# Shaping a minibinder against a Parvibacter nucleotidyltransferase

A phenylalanine near the end of a helix marks one edge of this binding site, which stretches past a pair of arginines and onto strands bearing leucines and aspartates. The target is a putative nucleotidyltransferase from Parvibacter caecicola, possibly a single domain of it, and the binder is an 87-residue miniprotein. All structures and binding effects described here came from computation, not measurement.

Target sequence: MENRTSKNTLINPAAADLRIPLSLLESVVNAITVAVPTDSIYIFGSYARGEERPSSDVDIMVITEDDKERPLRYATKASTSISRLMFNAGFDYDLLTRPREDYLERQRRRTTVDYAIANEGVKIYG

Starting binder: FLEEFKDLKGVTKKKVKEGKDFQLEEAPKVLAEAGMPEEDAKEDYKIFKERLLKVYAKSKTASGRELELISYQQQMLFKTMVRQVRN

Predicted structure:
Amino acid sequence: MENRTSKNTLINPAAADLRIPLSLLESVVNAITVAVPTDSIYIFGSYARGEERPSSDVDIMVITEDDKERPLRYATKASTSISRLMFNAGFDYDLLTRPREDYLERQRRRTTVDYAIANEGVKIYG
Amino acid sequence: FLEEFKDLKGVTKKKVKEGKDFQLEEAPKVLAEAGMPEEDAKEDYKIFKERLLKVYAKSKTASGRELELISYQQQMLFKTMVRQVRN
């Protein structure tokens, strides 16, 4: 085994199950966690279900540690931090942010995207 | 503002034919209906619009691959706004 895995502890082992290059996911996690106060990151949607097509967006949920900035402002920062990485790798993405307390409340309601993430999402960080 | 974006993939004036036209100028109201105070929603939209216009201005001096990247970034930012508004 390698002795450099401490550098990779930021990304969860479940990330390796996705049909997305692991090195890309590592770079994405690093960029987002630097750009916004990040509690956790999920990949959801078709990629999480293993149903993606070549044209599918990578659906990304960023759970933020706080709500000191509005979710749209955090989402803008996070998207900006990864846009070149995703462009160069040839992936389109769709990114959403949610404060942790809002996520915890919303995931209990079956009609929310948060519920779907809690039940089908792949937690790649946190 | 909208006229500058109609050449970008995914950044177009959209119309909901069921009696509502969703336009980028309507985003503050949609955000307010989702629980963001209307005053704050207008400020977020203004900042977002200003950023898109600055990036678009840079595209006038960009070449091939760089222009593709700038167009992609504008597209992703617009999708981000729509996603937050809709969810």
């Amino acid at each position: 085994m390698e002795n450099r895995t401490s550098k990779n502890t930021l990304i969860n082992p479940a990330a390796a199950d996705l049909r997305i290059p692991l090195s890309l996911l590592e770079s994405v996690v690093n960029a987002i966690t630097v750009a916004v106060p990040t509690d956790s990151i999920y990949i959801f949607g078709s990629y999480a279900r293993g149903e993606e097509r070549p044209s599918s967006d990578v659906d990304i949920m960023v759970i933020t540690e706080d709500d000191k900035e509005r979710p749209l402002r955090y989402a803008t920062k996070a998207s900006t931090s990864i846009s070149r990485l995703m462009f160069n790798a040839g992936f389109d993405y769709d990114l959403l942010t949610r404060p942790r307390e809002d996520y915890l409340e919303r995931q209990r309601r079956r009609t929310t995207v948060d519920y779907a993430i809690a039940n089908e999402g792949v937690k790649i960080y946190g | 503002f909208l006229e500058e974006f109609k050449d970008l993939k995914g950044v177009t004036k959209k119309k909901v034919k069921e009696g509502k036209d969703f336009q980028l100028e309507e985003a503050p109201k949609v955000l307010a209906e989702a629980g963001m105070p209307e005053e704050d929603a207008k400020e977020d939209y203004k900042i977002f619009k200003e950023r898109l216009l600055k990036v678009y201005a840079k595209s006038k001096t960009a070449s091939g691959r760089e222009l593709e990247l700038i167009s992609y970034q504008q597209q992703m930012l617009f999708k981000t706004m729509v996603r937050q508004v809709r969810n």

In the starting model, the binder's helix 3 ran from the target's Phe87 to its strands, while helix 2 faced the target's Arg70, Leu72 and Arg73. Each variant was made from the running best and compared with it. Edits always name binder residues.

## The arginines and the acidic patch

Asp44Asn + Glu50Asp + Val55Ile vs. the running best, initially the starting design: predicted to be about equivalent. The binder's Asp44 had formed a salt bridge with the target's Arg70 and rested against its Leu72. Neutral asparagine kept only the leucine contact, and positions 50 and 55 made no lasting contact before or after. The bridge appeared dispensable in this combination, and the starting design was retained.

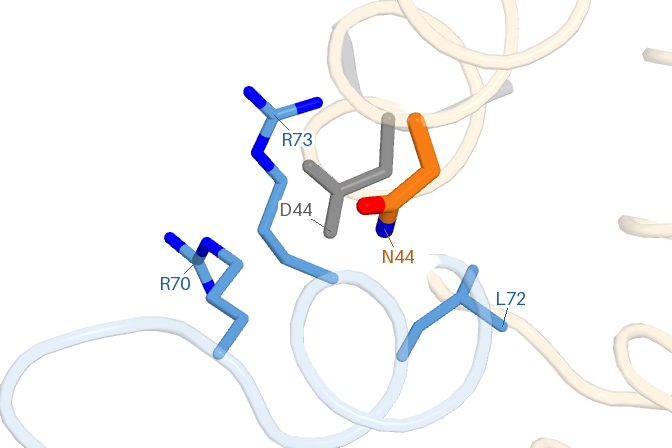
Asp44Asn beside the target's Arg70, Leu72 and Arg73, with the old side chain gray, the new one orange and target residues blue. In every panel, a dashed line is a polar contact in that particular model; the description keeps to bonds found in a majority of the models.

The Asp44Ser + Leu69Arg variant showed essentially unchanged predicted binding and was not kept. The short serine lost hold of the target altogether. Arginine at 69 lay against the target's Arg84 and Phe87, as leucine had, although it brought two positive charges close together. Its long aliphatic stem may have stood in for the leucine.

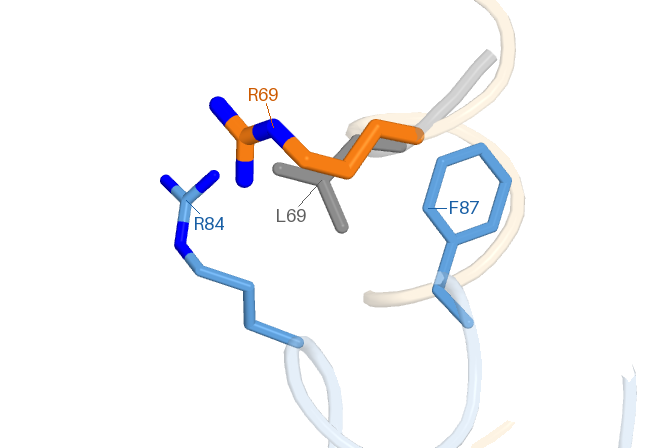
Leu69Arg with the target's Arg84 and Phe87.

Arg51Glu + Lys79Phe seemed to enhance affinity in the model and became the running best. Curiously, both edits removed contacts. The binder's Arg51 had hydrogen-bonded to the target's Thr80, whereas glutamate found no steady partner. Lys79 had paired with the target's Asp57 and bonded to its Tyr93 backbone, whereas phenylalanine only grazed its Asp94. Meanwhile, the binder's Lys15 picked up salt bridges to both aspartates. That compensation, or a better charge match between helix 2 and the target's arginines, might account for the gain, but neither edit could be credited alone.

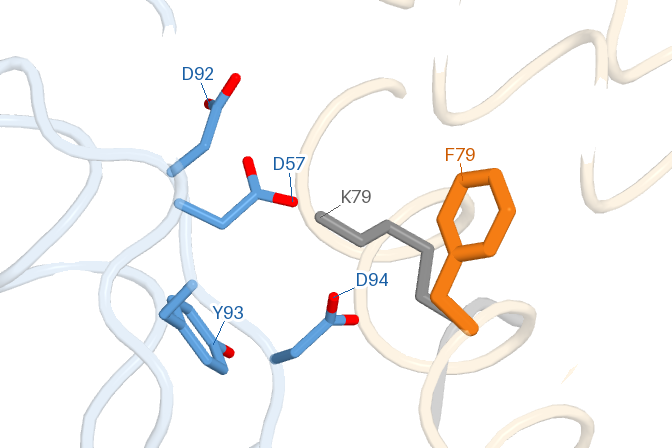
Lys79Phe with the target's Asp57, Asp92, Tyr93 and Asp94.

## Around the target's Phe87 and Leu72

Glu66Leu + Tyr72Ala: predicted binding deteriorated sharply versus the running best, and no reliable bound arrangement emerged. The binder's Glu66 had only brushed the target's Arg84. Tyr72, however, had nestled among the target's Ser83, Met86, Phe87, Asp92 and Tyr93 and hydrogen-bonded to its Phe91 backbone. Losing that ring was the likelier cause, though the paired edits left this open. Both were discarded.

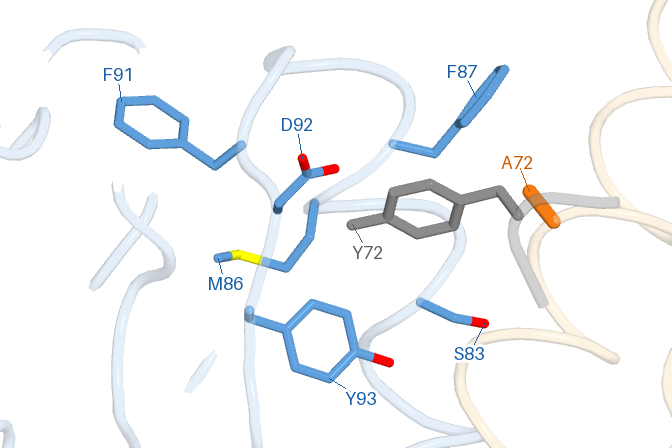
Tyr72Ala with the target's Ser83, Met86, Phe87, Phe91, Asp92 and Tyr93.

Regarding the target, the Asp44Leu variant was a worse predicted binder than the running best and was dropped. Leucine kept the contact with the target's Leu72 but gave up the Arg70 salt bridge. Because asparagine and serine had shed that bridge without evident cost in earlier combinations, its loss was an incomplete explanation. A larger, nonpolar side chain may have suited this charged edge poorly or shifted the binder: across the interface, the binder's Lys15 lost its bridges and its Lys13 reached the target's Asp57 instead.

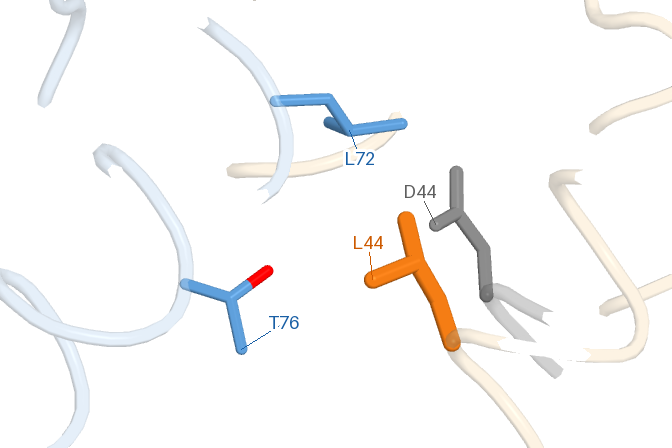
Asp44Leu with the target's Leu72 and Thr76, the old binder superimposed on the new pose.

The Tyr72Ala variant's computed binding underperformed the running best, so tyrosine stayed. Alanine touched only the target's Phe87, giving up the remaining packing and the backbone hydrogen bond, and the binder's Arg83 also lost its bridge to the target's Asp59. This isolated edit supported a need for tyrosine's broad ring and polar tip. The decline was smaller than with Glu66Leu alongside, suggesting that the leucine had added to the earlier damage.

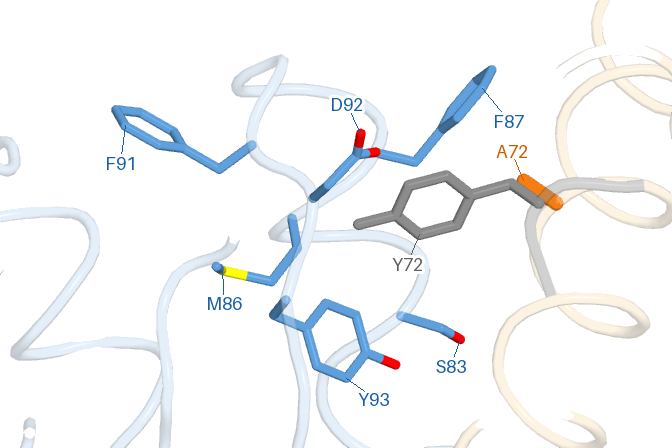
Tyr72Ala among the target's Ser83, Met86, Phe87, Phe91, Asp92 and Tyr93.

## The face of the strands

Arg83Phe vs. the running best: predicted to be stronger, and carried forward. The binder's arginine had bridged to the target's Asp59 and Asp94 while leaning on its Phe44 and Leu96. Phenylalanine surrendered the bridges but covered the target's Phe44, Asp94, Leu95 and Leu96, and the binder's Gln84 gained contact with the target's Pro71. Exposed salt bridges often yield little, because their charges must give up favorable contact with water. Burying this partly hydrophobic surface under a ring was apparently worth more.

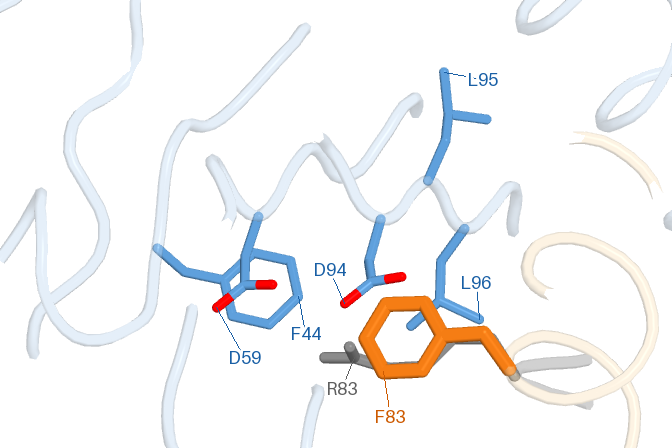
Arg83Phe with the target's Phe44, Asp59, Asp94, Leu95 and Leu96.

The Glu51Asp + Met76Phe + Phe83Ala variant showed poorer predicted binding and was set aside. The binder's Glu51 had by now formed a bridge with the target's Arg73; aspartate kept it and hydrogen-bonded to the target's Thr76. Phenylalanine at 76 extended methionine's contact with the target's Tyr93 to its Asp92. Alanine at 83, though, scarcely reached the target's Leu95 and Leu96. Uncovering the strands was the most plausible cost, although it was not tested separately.

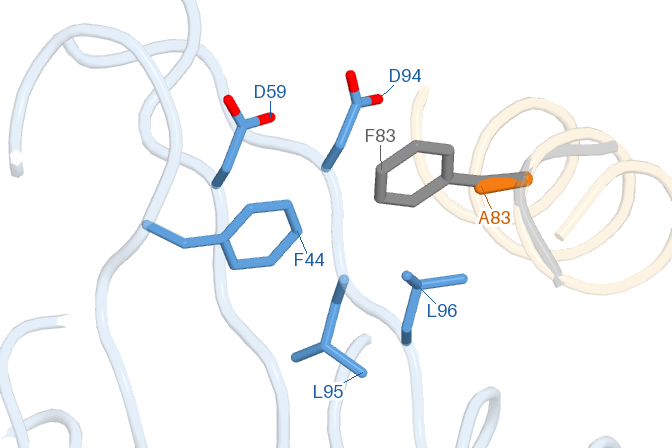
Phe83Ala with the target's Phe44, Asp59, Asp94, Leu95 and Leu96.

Phe79Lys seemed to diminish affinity in the model and was not adopted. Where phenylalanine had hardly met the target, lysine made salt bridges to its Asp57 and Asp94 and a hydrogen bond to its Tyr93 backbone. These apparently favorable contacts did not explain the decline, a reminder that more interactions need not mean a better prediction.

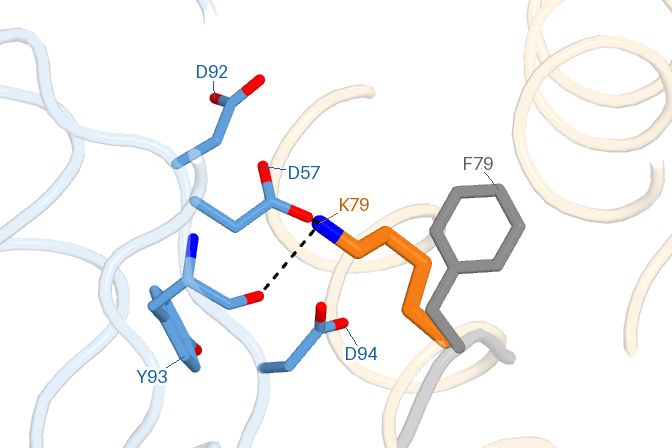
Phe79Lys with the target's Asp57, Asp92, Tyr93 and Asp94.

## Helix 2 and the charged margins

Ile47Asn + Glu51Lys + Leu69Ile: computed binding fell far below the running best, with no trustworthy model of the complex, and the edits were rejected. The binder's Ile47 had lain across the target's Arg70, Leu72 and Arg73, a surface that polar asparagine would probably cover poorly. Lysine at 51 reversed a charge that had paired with the target's Arg73, although the starting design had accommodated arginine there. Isoleucine at 69 changed the shape presented to the target's Arg84 and Phe87. Any of these could have contributed.

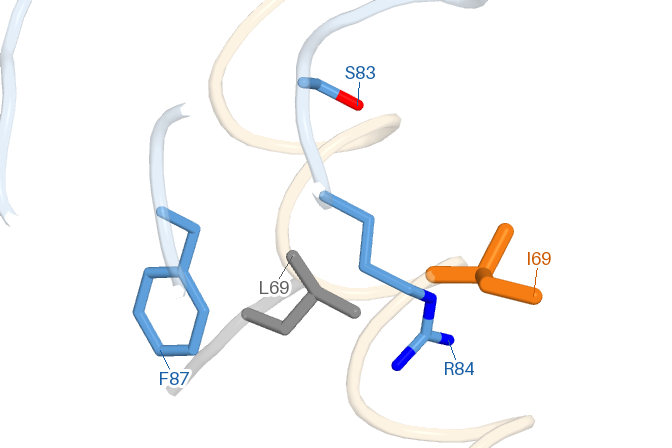
Leu69Ile with the target's Ser83, Arg84 and Phe87, the variant superimposed on the earlier design's pose.

Regarding the target, the Glu50Asp + Val55Ile variant was predicted to be a worse binder than the running best and went no further. The binder's Glu50 now bridged to the target's Arg73, and the shorter aspartate did not; position 55 remained out of contact. The binder's Glu43 took up a bridge to that arginine, while its Asp44 slipped off the target's Leu72 and its Ile47 off the target's Arg70. This disturbance of helix 2 may explain why edits tolerated earlier, when Glu50 had no partner, now carried a cost.

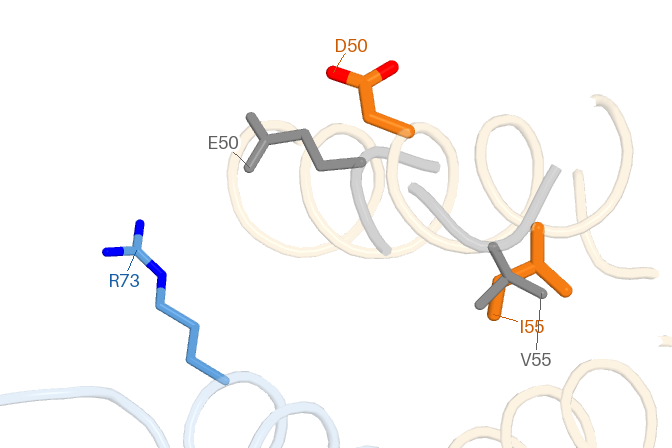
Glu50Asp + Val55Ile with the target's Arg73.

The Glu26Met + Val55Ile + Phe79Lys variant's predicted binding outperformed the running best by a wide margin, and all three edits were carried forward. Lysine again engaged the target's Asp57, Asp94 and Tyr93 backbone. The binder's Met76 gained the target's Asp92, while its Glu51 lost the bridge to the target's Arg73. Neither position 26, in helix 1, nor position 55 held a contact before or after. Since Phe79Lys alone had fared worse, the benefit seemed to depend on one or both of these edits, perhaps through the binder's own fold. The contacts did not reveal how.

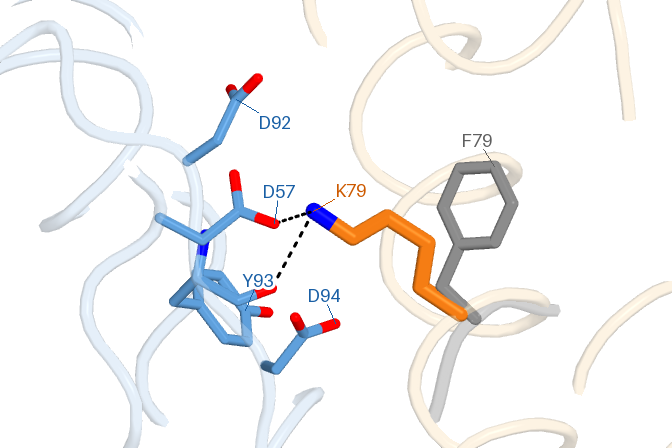
Phe79Lys beside the target's Asp57, Asp92, Tyr93 and Asp94.

## Along helix 3 and the tail

Leu69Val + Asn87Tyr vs. the running best: roughly equivalent in the prediction, and not kept. Valine still met the target's Arg84 and Phe87. At the binder's terminus, tyrosine matched asparagine's packing against the target's Leu96 and Val113 and its hydrogen bonds to the target's Arg98 and Arg106. Those bonds came from the binder's backbone, which probably explains why a different side chain preserved them.

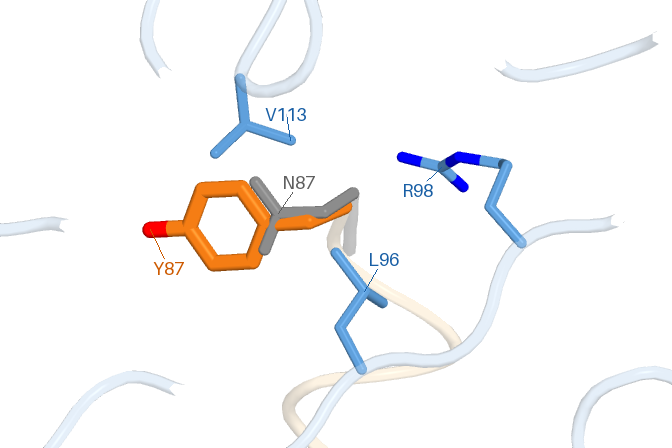
Asn87Tyr with the target's Leu96, Arg98 and Val113.

The Gln73Met + Met76Gln + Asn87Phe variant showed little change in computed binding, leaving the running best in place. Methionine at 73 lost glutamine's hydrogen bond to the target's Ser83 and made only glancing contact. Glutamine at 76 left the target's Asp92 but stayed against its Tyr93, adding a bond to that backbone, so the polar gain and loss may have offset each other. Phenylalanine at 87 reproduced the existing terminal contacts.

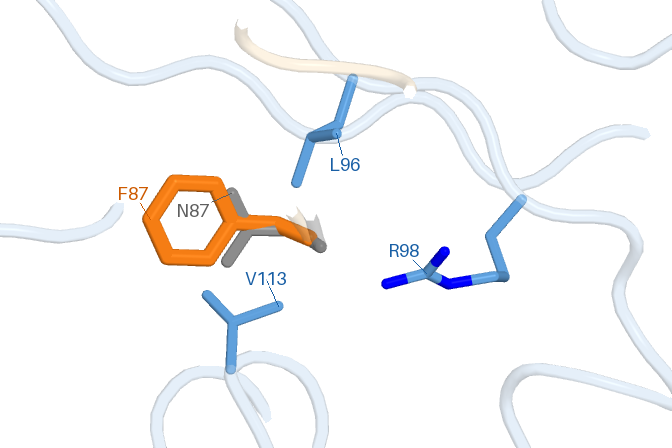
Asn87Phe with the target's Leu96, Arg98 and Val113.

Glu43Leu + Glu50Pro + Leu77Gln seemed to leave modelled affinity intact and was not taken forward. Leucine at 43 lay against the target's Arg70, as glutamate had. Proline at 50 lost the bridge to the target's Arg73, but the binder's Glu51 took it over. Glutamine at 77 traded packing on the target's Thr76 for hydrogen bonds to that residue's backbone and to the target's Thr80. With both hydroxyl and methyl groups, threonines can suit polar or nonpolar neighbors.

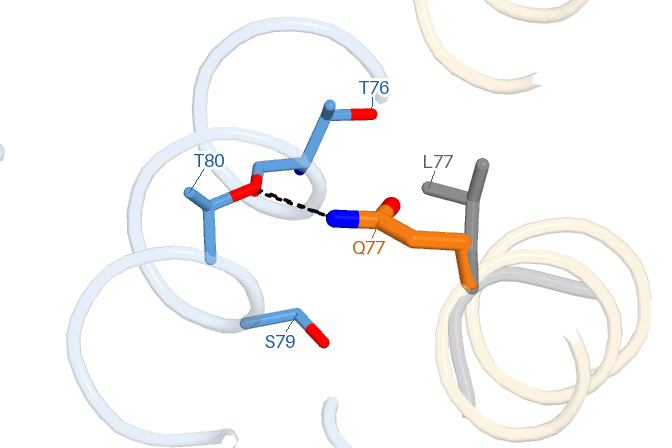
Leu77Gln with the target's Thr76, Ser79 and Thr80.

Leu77Gln + Lys79Leu: predicted binding deteriorated steeply versus the running best, no dependable pose was found, and the pair was abandoned. Gln77 had just been tolerated, so suspicion fell on Leu79 or the combination. Leucine could not reproduce lysine's bridges to the target's Asp57 and Asp94 or its bond to the Tyr93 backbone. Yet phenylalanine had managed without them, so lost charge alone was an unlikely explanation.

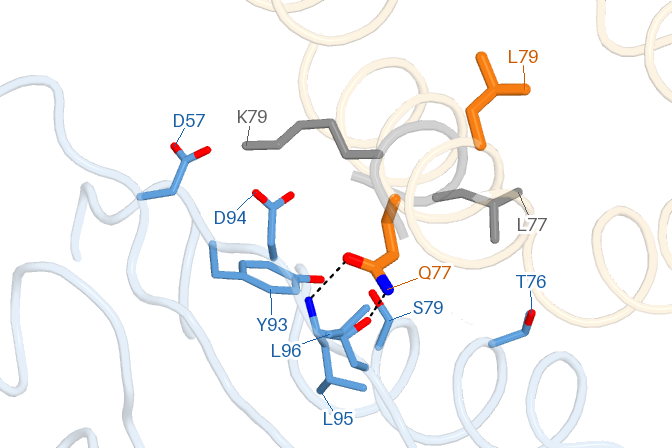
Leu77Gln + Lys79Leu with the target's Asp57, Thr76, Ser79, Tyr93, Asp94, Leu95 and Leu96.

Regarding the target, the Lys79Tyr variant was about as good a predicted binder as the running best, which was retained. Tyrosine gave up all of lysine's polar contacts and merely skimmed the target's Asp94. Lysine's interactions therefore appeared replaceable, further reason not to credit them with the earlier large gain.

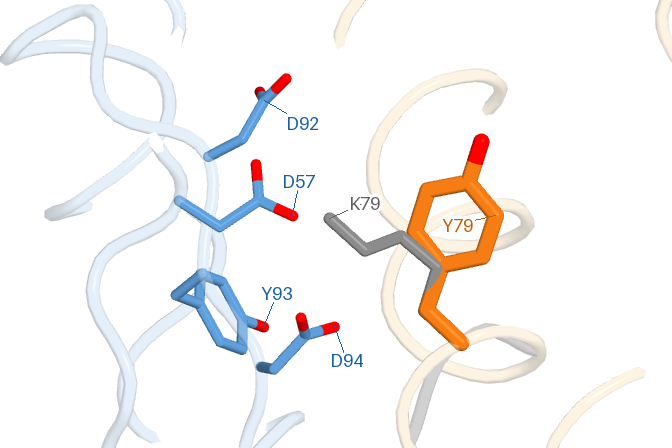
Lys79Tyr with the target's Asp57, Asp92, Tyr93 and Asp94.

The Ile47Met + Glu51Phe + Phe83Tyr variant's computed binding paralleled the running best, and its edits were not adopted. Methionine at 47 stayed on the target's Leu72 and Arg73 while exchanging its Arg70 for its Thr76. Phenylalanine at 51 rested on that threonine, as glutamate had. Tyrosine at 83 preserved the packing on the strands and added a hydrogen bond to the target's Asp59, with no net benefit in this combination.

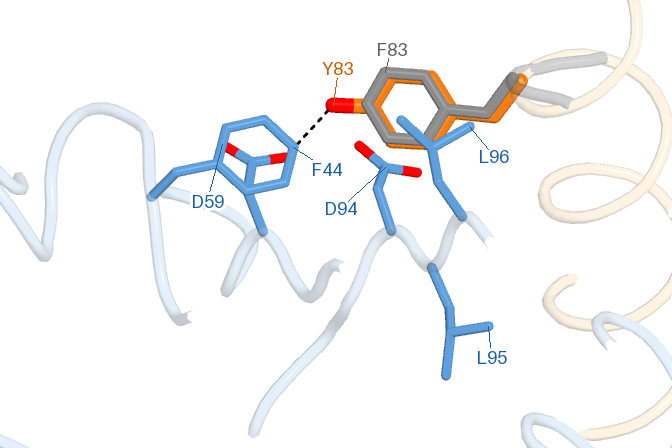
Phe83Tyr with the target's Phe44, Asp59, Asp94, Leu95 and Leu96.

## What the target wants

The overall best design differed from the start by Glu26Met + Arg51Glu + Val55Ile + Arg83Phe, with position 79 back at its original lysine. It was predicted to bind far better than the starting design, with a confidently modelled interface.

Final binder: FLEEFKDLKGVTKKKVKEGKDFQLEMAPKVLAEAGMPEEDAKEDYKIFKEELLKIYAKSKTASGRELELISYQQQMLFKTMVFQVRN

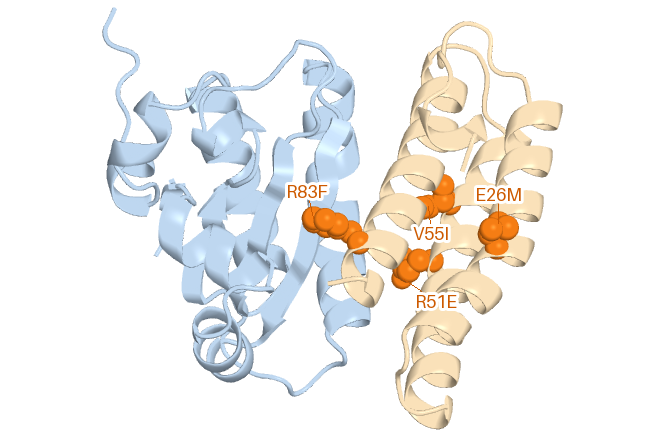
The final complex, with the target pale blue, the binder pale orange and side chains that differ from the start shown as orange spheres.

The predictions favored aromatic anchors on the binder's helix 3: tyrosine at 72 beside the target's Met86, Phe87 and Tyr93, and phenylalanine at 83 over the target's Phe44, Leu95 and Leu96. These had the clearest support from single edits, and tyrosine also appeared acceptable at 83. Between them, position 79 accepted lysine or an aromatic ring, with the preference depending on the rest of the binder.

On helix 2, the models favored a hydrophobic residue at 47 and a small polar one at 44, with acidic residues nearby to meet the target's Arg70 and Arg73. Glu51, Met26 and Ile55 arrived in favorable combinations, so their individual worth remained uncertain. Binder positions 69, 73, 76, 77 and 87 appeared more permissive.

The predictions argued most directly against alanine at binder position 72 and leucine at 44. Alanine at 83, asparagine at 47, lysine at 51 and leucine at 66 or 79 also warranted caution, though each appeared only alongside other edits. Overall, the models favored covering the target's nonpolar patches with well-fitted side chains over simply adding salt bridges.